# Nanobody edits against a tetratricopeptide repeat protein

Target, a tetratricopeptide repeat protein: MSEFTAYAIDVASVNHEGVGTSIDGVLIDPNTLRPFINDEQAADRSMANGTPTDQVVIHMARGELALAGNLIAESRFEDPTNAHLRVLDTELTRLQGDFDRAINRLRKLVDEFSGTYYEPLMQHHLGMSFFAKGDYKAAVTRFRTALEQRQQMGSSQHLLNASAGCLRLAEERAQN

Starting nanobody, numbered sequentially like the target: EVQLVESGGGLVQAGGSLRLSCVASGIDISNDMMAWYRQPPGNERDWVATIYLDRTKYADSVKGRFTVSRDNAKNTLYLQMNSLEPEDTATYYCWDWDETIWGQGTLVTVSS

Predicted structure:
């Protein structure tokens, strides 16, 4: 099963280097929740060997948002109902700084995928957009929901760690 | 409320042209993946064209004859239909992939 090839936050641990992802060479910055490259050679291998969704995330991590957008567009033309691509589109919107638009799209995705296998993914990324906007209490709610759903579904340990890590980061921000 | 309203349909003779409009309200569609679909009488909806940012894609049956475009200032999606054939007779719908909403449709009838 290759559902782990999409942009899913895979955290081995939350630490000073960042929050892990399922893409070798890519971490998430714990202060901004933006992807970045922590190992260029690993990222080059991931780019060469990865799926289009892996390649989108690597472009985002390099700050190549126009290239990410082009690849998202081509991929969506080929598979317009793909849930991971629709989430990546909202991630691009978040990285471009349009947090309200990303949030609005993700709320609709949560509603559309409510009760399905994909809902925790949508909840988690909704939390990321609230976090980027500085609405840390809303982010806490979304990350907690995602974590609880992933626990109920028996999701992989790295998905559980991703939601738990982001929840902890949001809780720390909400106390200030 | 997000709403898509199509217009510009009507009766046209084969070889003629029409321009369809889809006006969006309640949301800015400038960065959305937008599409036109059509439903011939008694058939399923068929994909016609998609636009995302400055990129477009077309069904083979309309390629070269139809052009999808968008006017972001008017929050409006267009479908320019040239060299119309009786087989193009259908109700035409706009669809927003990001909002997951259809318009109500506009009927195009192409007489031979």

All structures and binding effects described here were computed, and none was measured.

## Y52R and E99Q

The first candidate, Y52R with E99Q, brought a large predicted loss against the starting design. In the nanobody's CDR2 loop, Tyr52 had rested on target Ala73 and Phe77 and hydrogen-bonded to Asp89. In CDR3, Glu99 had formed a salt bridge with target Lys108. The edits removed an aromatic ring and a negative charge, but the complex could not be modelled reliably.

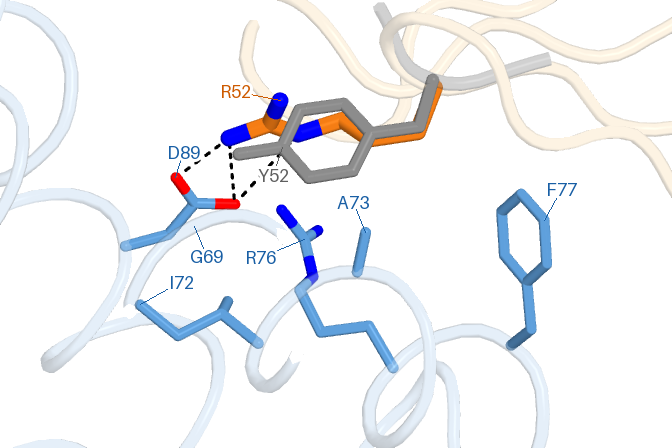
Y52R near target Ala73, Phe77 and Asp89, with the old side chain gray, the new one orange and target residues blue. Here and below, any dashes link polar atoms that lie close in one sampled model; some don't hold up in repeat predictions, and the text doesn't count them.

## M33D and E99D

Computed binding fell sharply with M33D and E99D. Met33, in CDR1, had lain against target Arg76 and Phe77, and aspartate is a poor partner for an aromatic face. Shortening Glu99 may also have strained its reach to target Lys108, though no dependable pose emerged.

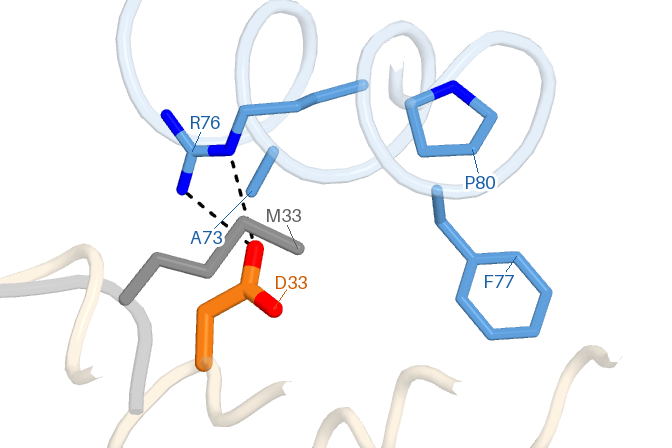
M33D beside target Arg76, Phe77 and Pro80.

## D32N and L53R

D32N with L53R gave a predicted gain and became the running best. In CDR1, Asn32 gave up the aspartate's salt bridge to target Arg105 and only grazed Arg101. In CDR2, Arg53 brushed target Asn70 and Ala73, where leucine had made no steady contact. These light touches hardly explain the gain, but new bonds elsewhere may have helped, including a salt bridge from nanobody Glu99 to target Arg101.

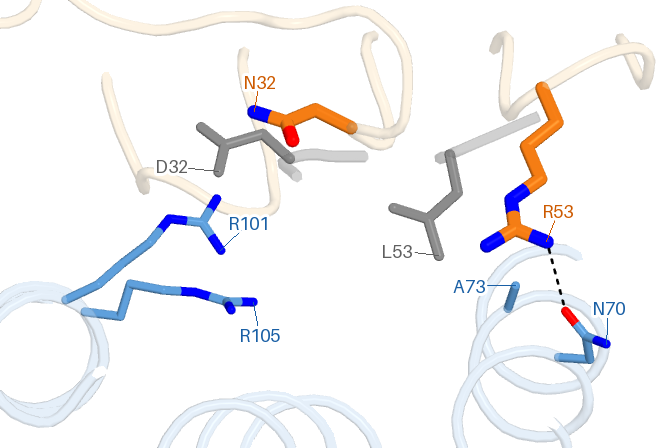
D32N and L53R with target Asn70, Ala73, Arg101 and Arg105.

## T50V and R53H

The calculation strongly disfavored T50V with R53H. Thr50, in CDR2, had touched target Phe77, and valine is similar in size but lacks the hydroxyl. Histidine shortened the lightly engaged Arg53 and removed most of its charge. With no trustworthy pose, the cause stayed unclear.

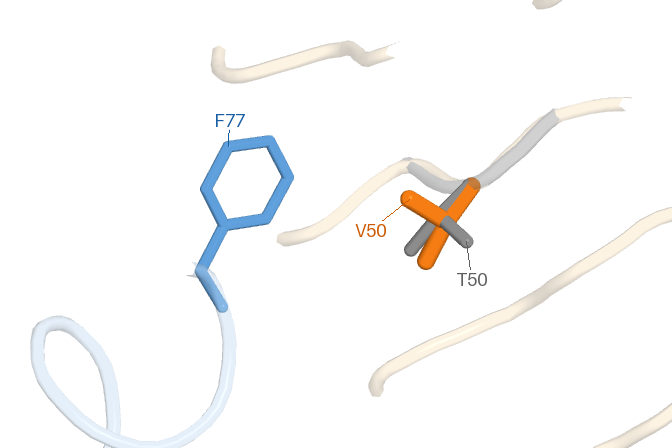
T50V beside target Phe77, with the variant overlaid on the earlier pose.

## R55I

R55I alone raised computed binding and was carried forward. In the running best, this CDR2 arginine had leaned only on target Phe77, whereas isoleucine also nestled against Asn70 and Ala73. A compact, branched hydrophobic side chain probably suited this uncharged helical surface better. Meanwhile, nanobody Asp28 regained a salt bridge to target Arg101 as Glu99 lost its own.

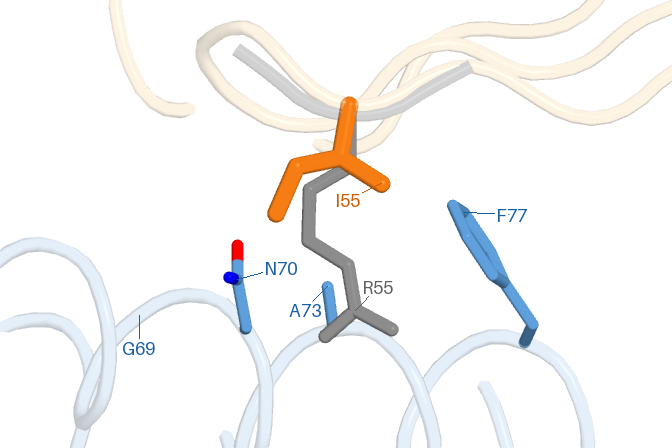
R55I with target Asn70, Ala73 and Phe77, the old binder overlaid on the new pose.

## N32L and M33N

A large predicted loss followed N32L and M33N. Leu32 lay against target Arg105 but could not keep the asparagine's hydrogen bond. Met33 had covered target Arg76, Phe77 and Pro80, while Asn33 merely skimmed Arg76. The shorter polar residue likely left that patch poorly covered, although either edit could have contributed.

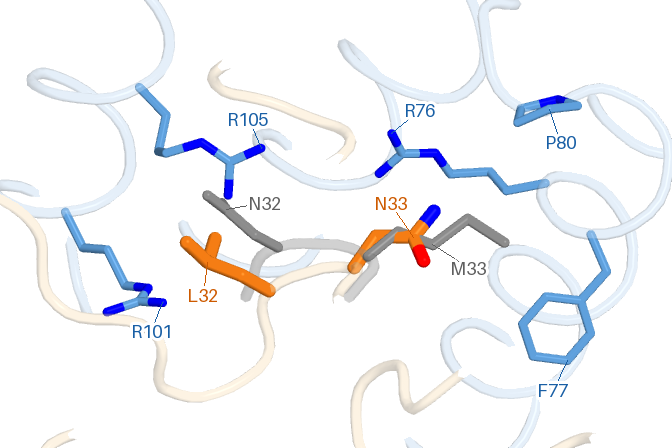
M33N and N32L with target Arg76, Phe77, Pro80 and Arg105.

## N32W and Y52F

With N32W and Y52F, computed binding went down steeply. Trp32 lost the hydrogen bond to target Arg105 and made only glancing contact. Phe52 stayed on target Ala73, Arg76 and Phe77 but, lacking a hydroxyl, lost the bond to Asp89. Nanobody Arg53 also let go of target Leu92, Thr93 and Gln96. Added hydrophobicity apparently did not make up for the missing polar bonds.

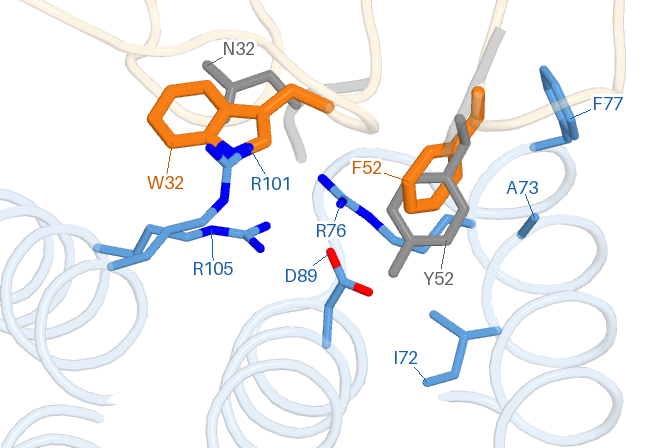
Y52F and N32W with target Phe77, Asp89 and Arg105.

## K57A and W97F

K57A with W97F was heavily disfavored by the calculation. In CDR2, Ala57 still touched target Phe77, as lysine had. In CDR3, Phe97 kept the tryptophan's contact with target Pro80 but lost Thr81. Both side chains shrank, yet the modest contact changes do not account for so large a drop.

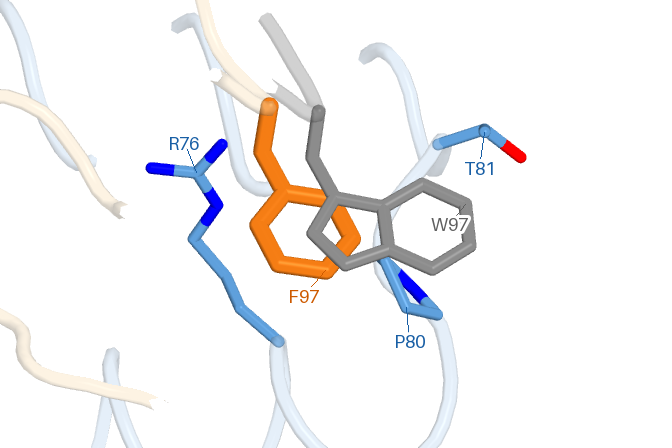
W97F beside target Pro80 and Thr81.

## T50R and D98Y

T50R and D98Y produced a large predicted loss. Asp98, in CDR3, had formed salt bridges with target Arg76 and Arg86 and lain against Arg105. Tyrosine could not supply that charge, while Arg50 put a long cation where threonine had met target Phe77. The candidate's placement was too uncertain to read.

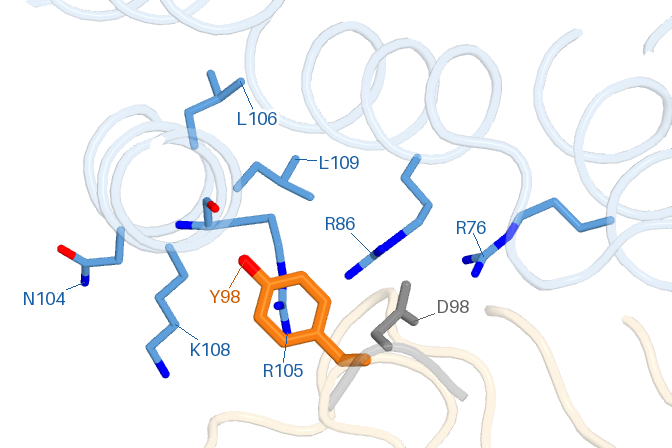
D98Y among target Arg76, Arg86 and Arg105, with the variant overlaid on the earlier pose.

## D28K and D98Y

Pairing D28K with D98Y also sent computed binding far down, leaving no credible pose. Asp28, in CDR1, had paired with target Arg101, which lysine would tend to repel. With Asp98 gone too, the nanobody presumably matched this arginine-rich surface poorly.

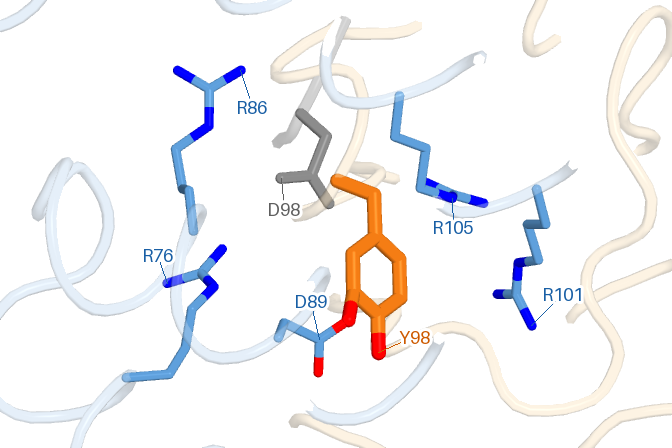
D98Y near target Arg76, Arg86 and Arg105.

## I55D and D98S

The calculation weighed heavily against I55D with D98S and could not settle on a pose. Aspartate put a charge where Ile55 had covered target Ala73 and Phe77. Serine was small enough to fit at position 98, but could not replace the salt bridges to target Arg76 and Arg86.

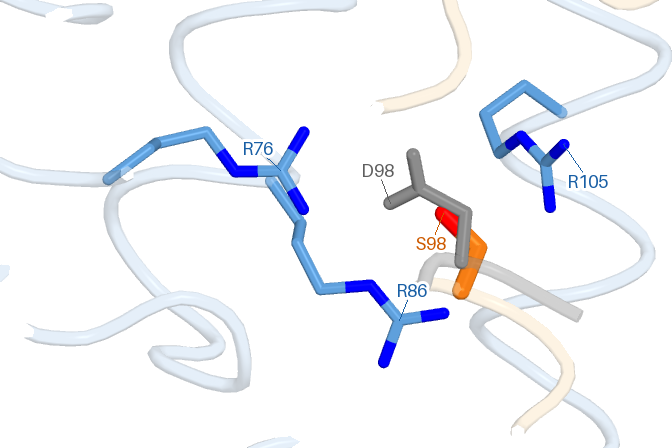
D98S with target Arg76, Arg86 and Arg105, the variant overlaid on the earlier pose.

## Y52N and W97F

Y52N with W97F yielded a predicted gain, and both edits entered the running best. Asn52 gave up the tyrosine's broad contact with target Ile72, Ala73, Arg76 and Phe77 but kept the hydrogen bond to Asp89. Phe97 again held target Pro80 and lost Thr81, while nanobody Trp47 moved onto target Phe77.

Set beside Y52F, this suggests that the bond to Asp89 mattered more than the ring, though neither edit was tested alone. W97F had now appeared in both a loss and a gain, so its effect could not be judged separately from its partners.

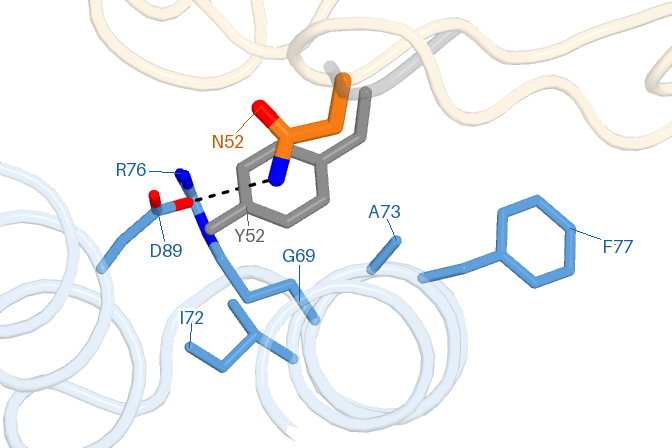
Y52N with target Ala73, Phe77 and Asp89.

## R53E and I55V

Computed binding dropped markedly with R53E and I55V, and the pose became unreliable. By now, nanobody Arg53 formed a salt bridge with target Asp89, hydrogen-bonded to Thr93 and lay along Leu92. Glutamate would probably repel Asp89, while valine trimmed the side chain that had reached target Gly69 and Asn70.

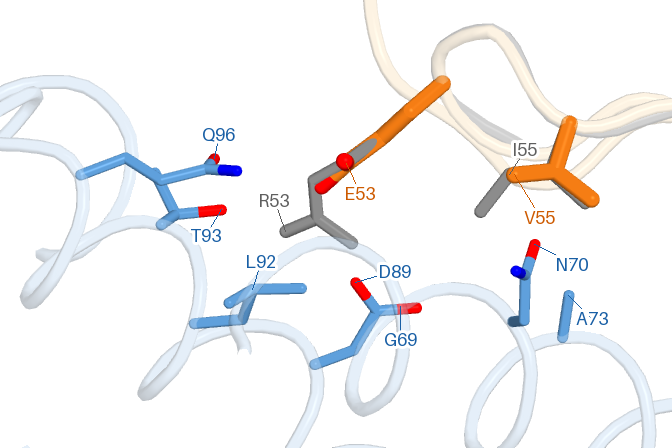
R53E and I55V with target Gly69, Asn70, Asp89 and Thr93, the variant overlaid on the earlier pose.

## M33Y and I55T

M33Y with I55T led to a large predicted loss. Met33 had contacted target Ala73, Arg76 and Phe77, and Ile55 had met Gly69 and Asn70. Each edit introduced a hydroxyl, which can be costly to bury, but no dependable model was available to test that idea.

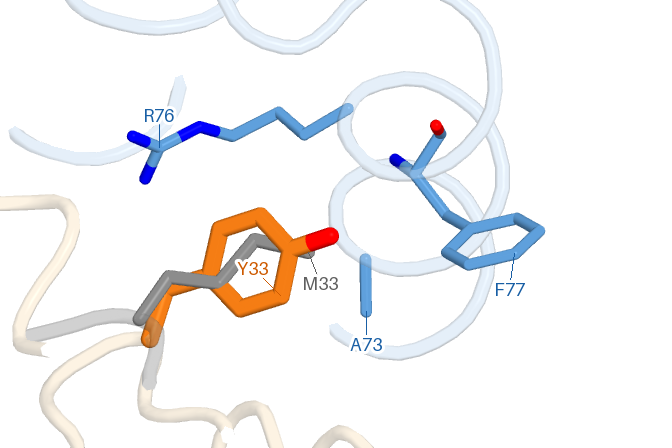
M33Y beside target Ala73, Arg76 and Phe77.

## D28S and D98N

D28S with D98N was strongly disfavored, and its pose remained unresolved. Nanobody Asp28 had bridged to target Arg101, and Asp98 to Arg76 and Arg105. Asparagine nearly preserves the shape of aspartate, so lost charge at one or both positions is the likely explanation.

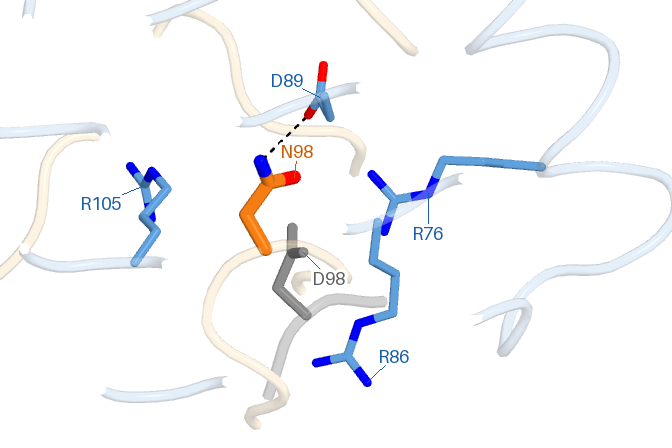
D98N among target Arg76, Arg86 and Arg105.

## M33F and T50F

Computed binding went up with M33F and T50F, making this candidate the running best. Phe33 kept the methionine's contacts with target Arg76 and Phe77, trading Ala73 for Pro80. Phe50 sat against target Phe77, which threonine had only brushed, and nanobody Asn52 and Ile55 joined it there as Trp47 withdrew. Together, the rings seem to have enclosed Phe77 more fully without adding polar groups.

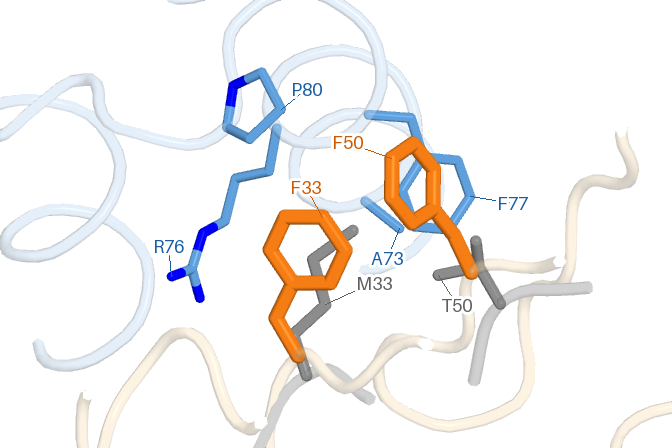
M33F and T50F with target Arg76, Phe77 and Pro80.

## D98W

D98W on its own caused a large predicted loss, with no reliable placement. Nanobody Asp98 had held salt bridges to target Arg76 and Arg105, plus a backbone hydrogen bond with Arg86. Tryptophan both removed the charge and added bulk. Since candidates with serine, asparagine or tyrosine here had also fared badly, missing charge is the simplest common explanation.

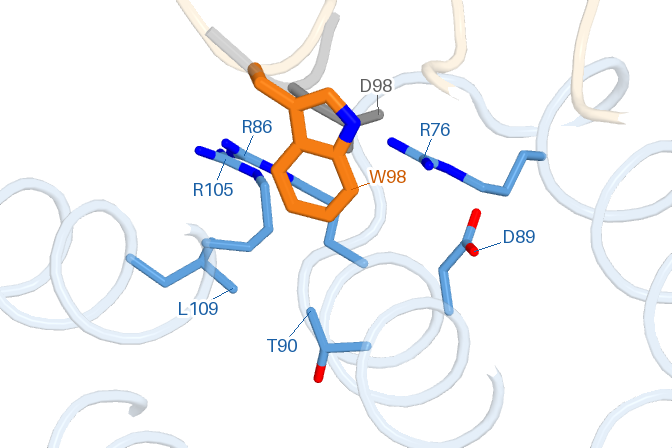
D98W among target Arg76, Arg86 and Arg105, with the variant overlaid on the earlier pose.

## The final design

The overall best carried D32N, M33F, T50F, Y52N, L53R, R55I and W97F. It showed a large predicted gain over the start, with a confidently modelled interface.

Final nanobody: EVQLVESGGGLVQAGGSLRLSCVASGIDISNNFMAWYRQPPGNERDWVAFINRDITKYADSVKGRFTVSRDNAKNTLYLQMNSLEPEDTATYYCWDFDETIWGQGTLVTVSS

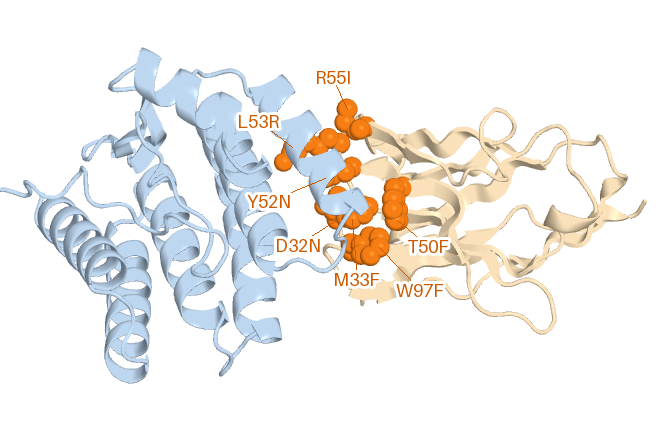
The final complex, with the target pale blue, the binder pale orange and side chains that differ from the start as orange spheres.

## What this target wants from a binder

The predictions favored hydrophobic cover around target Phe77 and Pro80, supplied by nanobody Phe33, Phe50, Ile55 and Phe97. Lys57 also lay against Phe77 and paired with target Glu78. At target Asp89, they favored a hydrogen-bonding side chain at nanobody position 52 and arginine at 53, which also reached target Leu92, Thr93 and Gln96.

The target's basic residues called for acidic partners: nanobody Asp28 for Arg101, Asp98 for Arg76 and Arg105, and Glu99 near Arg105 and Lys108. Not every acid was needed, since Asp32 was replaced during a predicted gain.

The calculations argued most clearly against replacing Asp98. More tentatively, because these edits came in pairs, they disfavored losing Asp28, Arg53 or Glu99, placing large hydrophobic residues at 32, putting polar groups at 33, or swapping Ile55 for something smaller or more polar.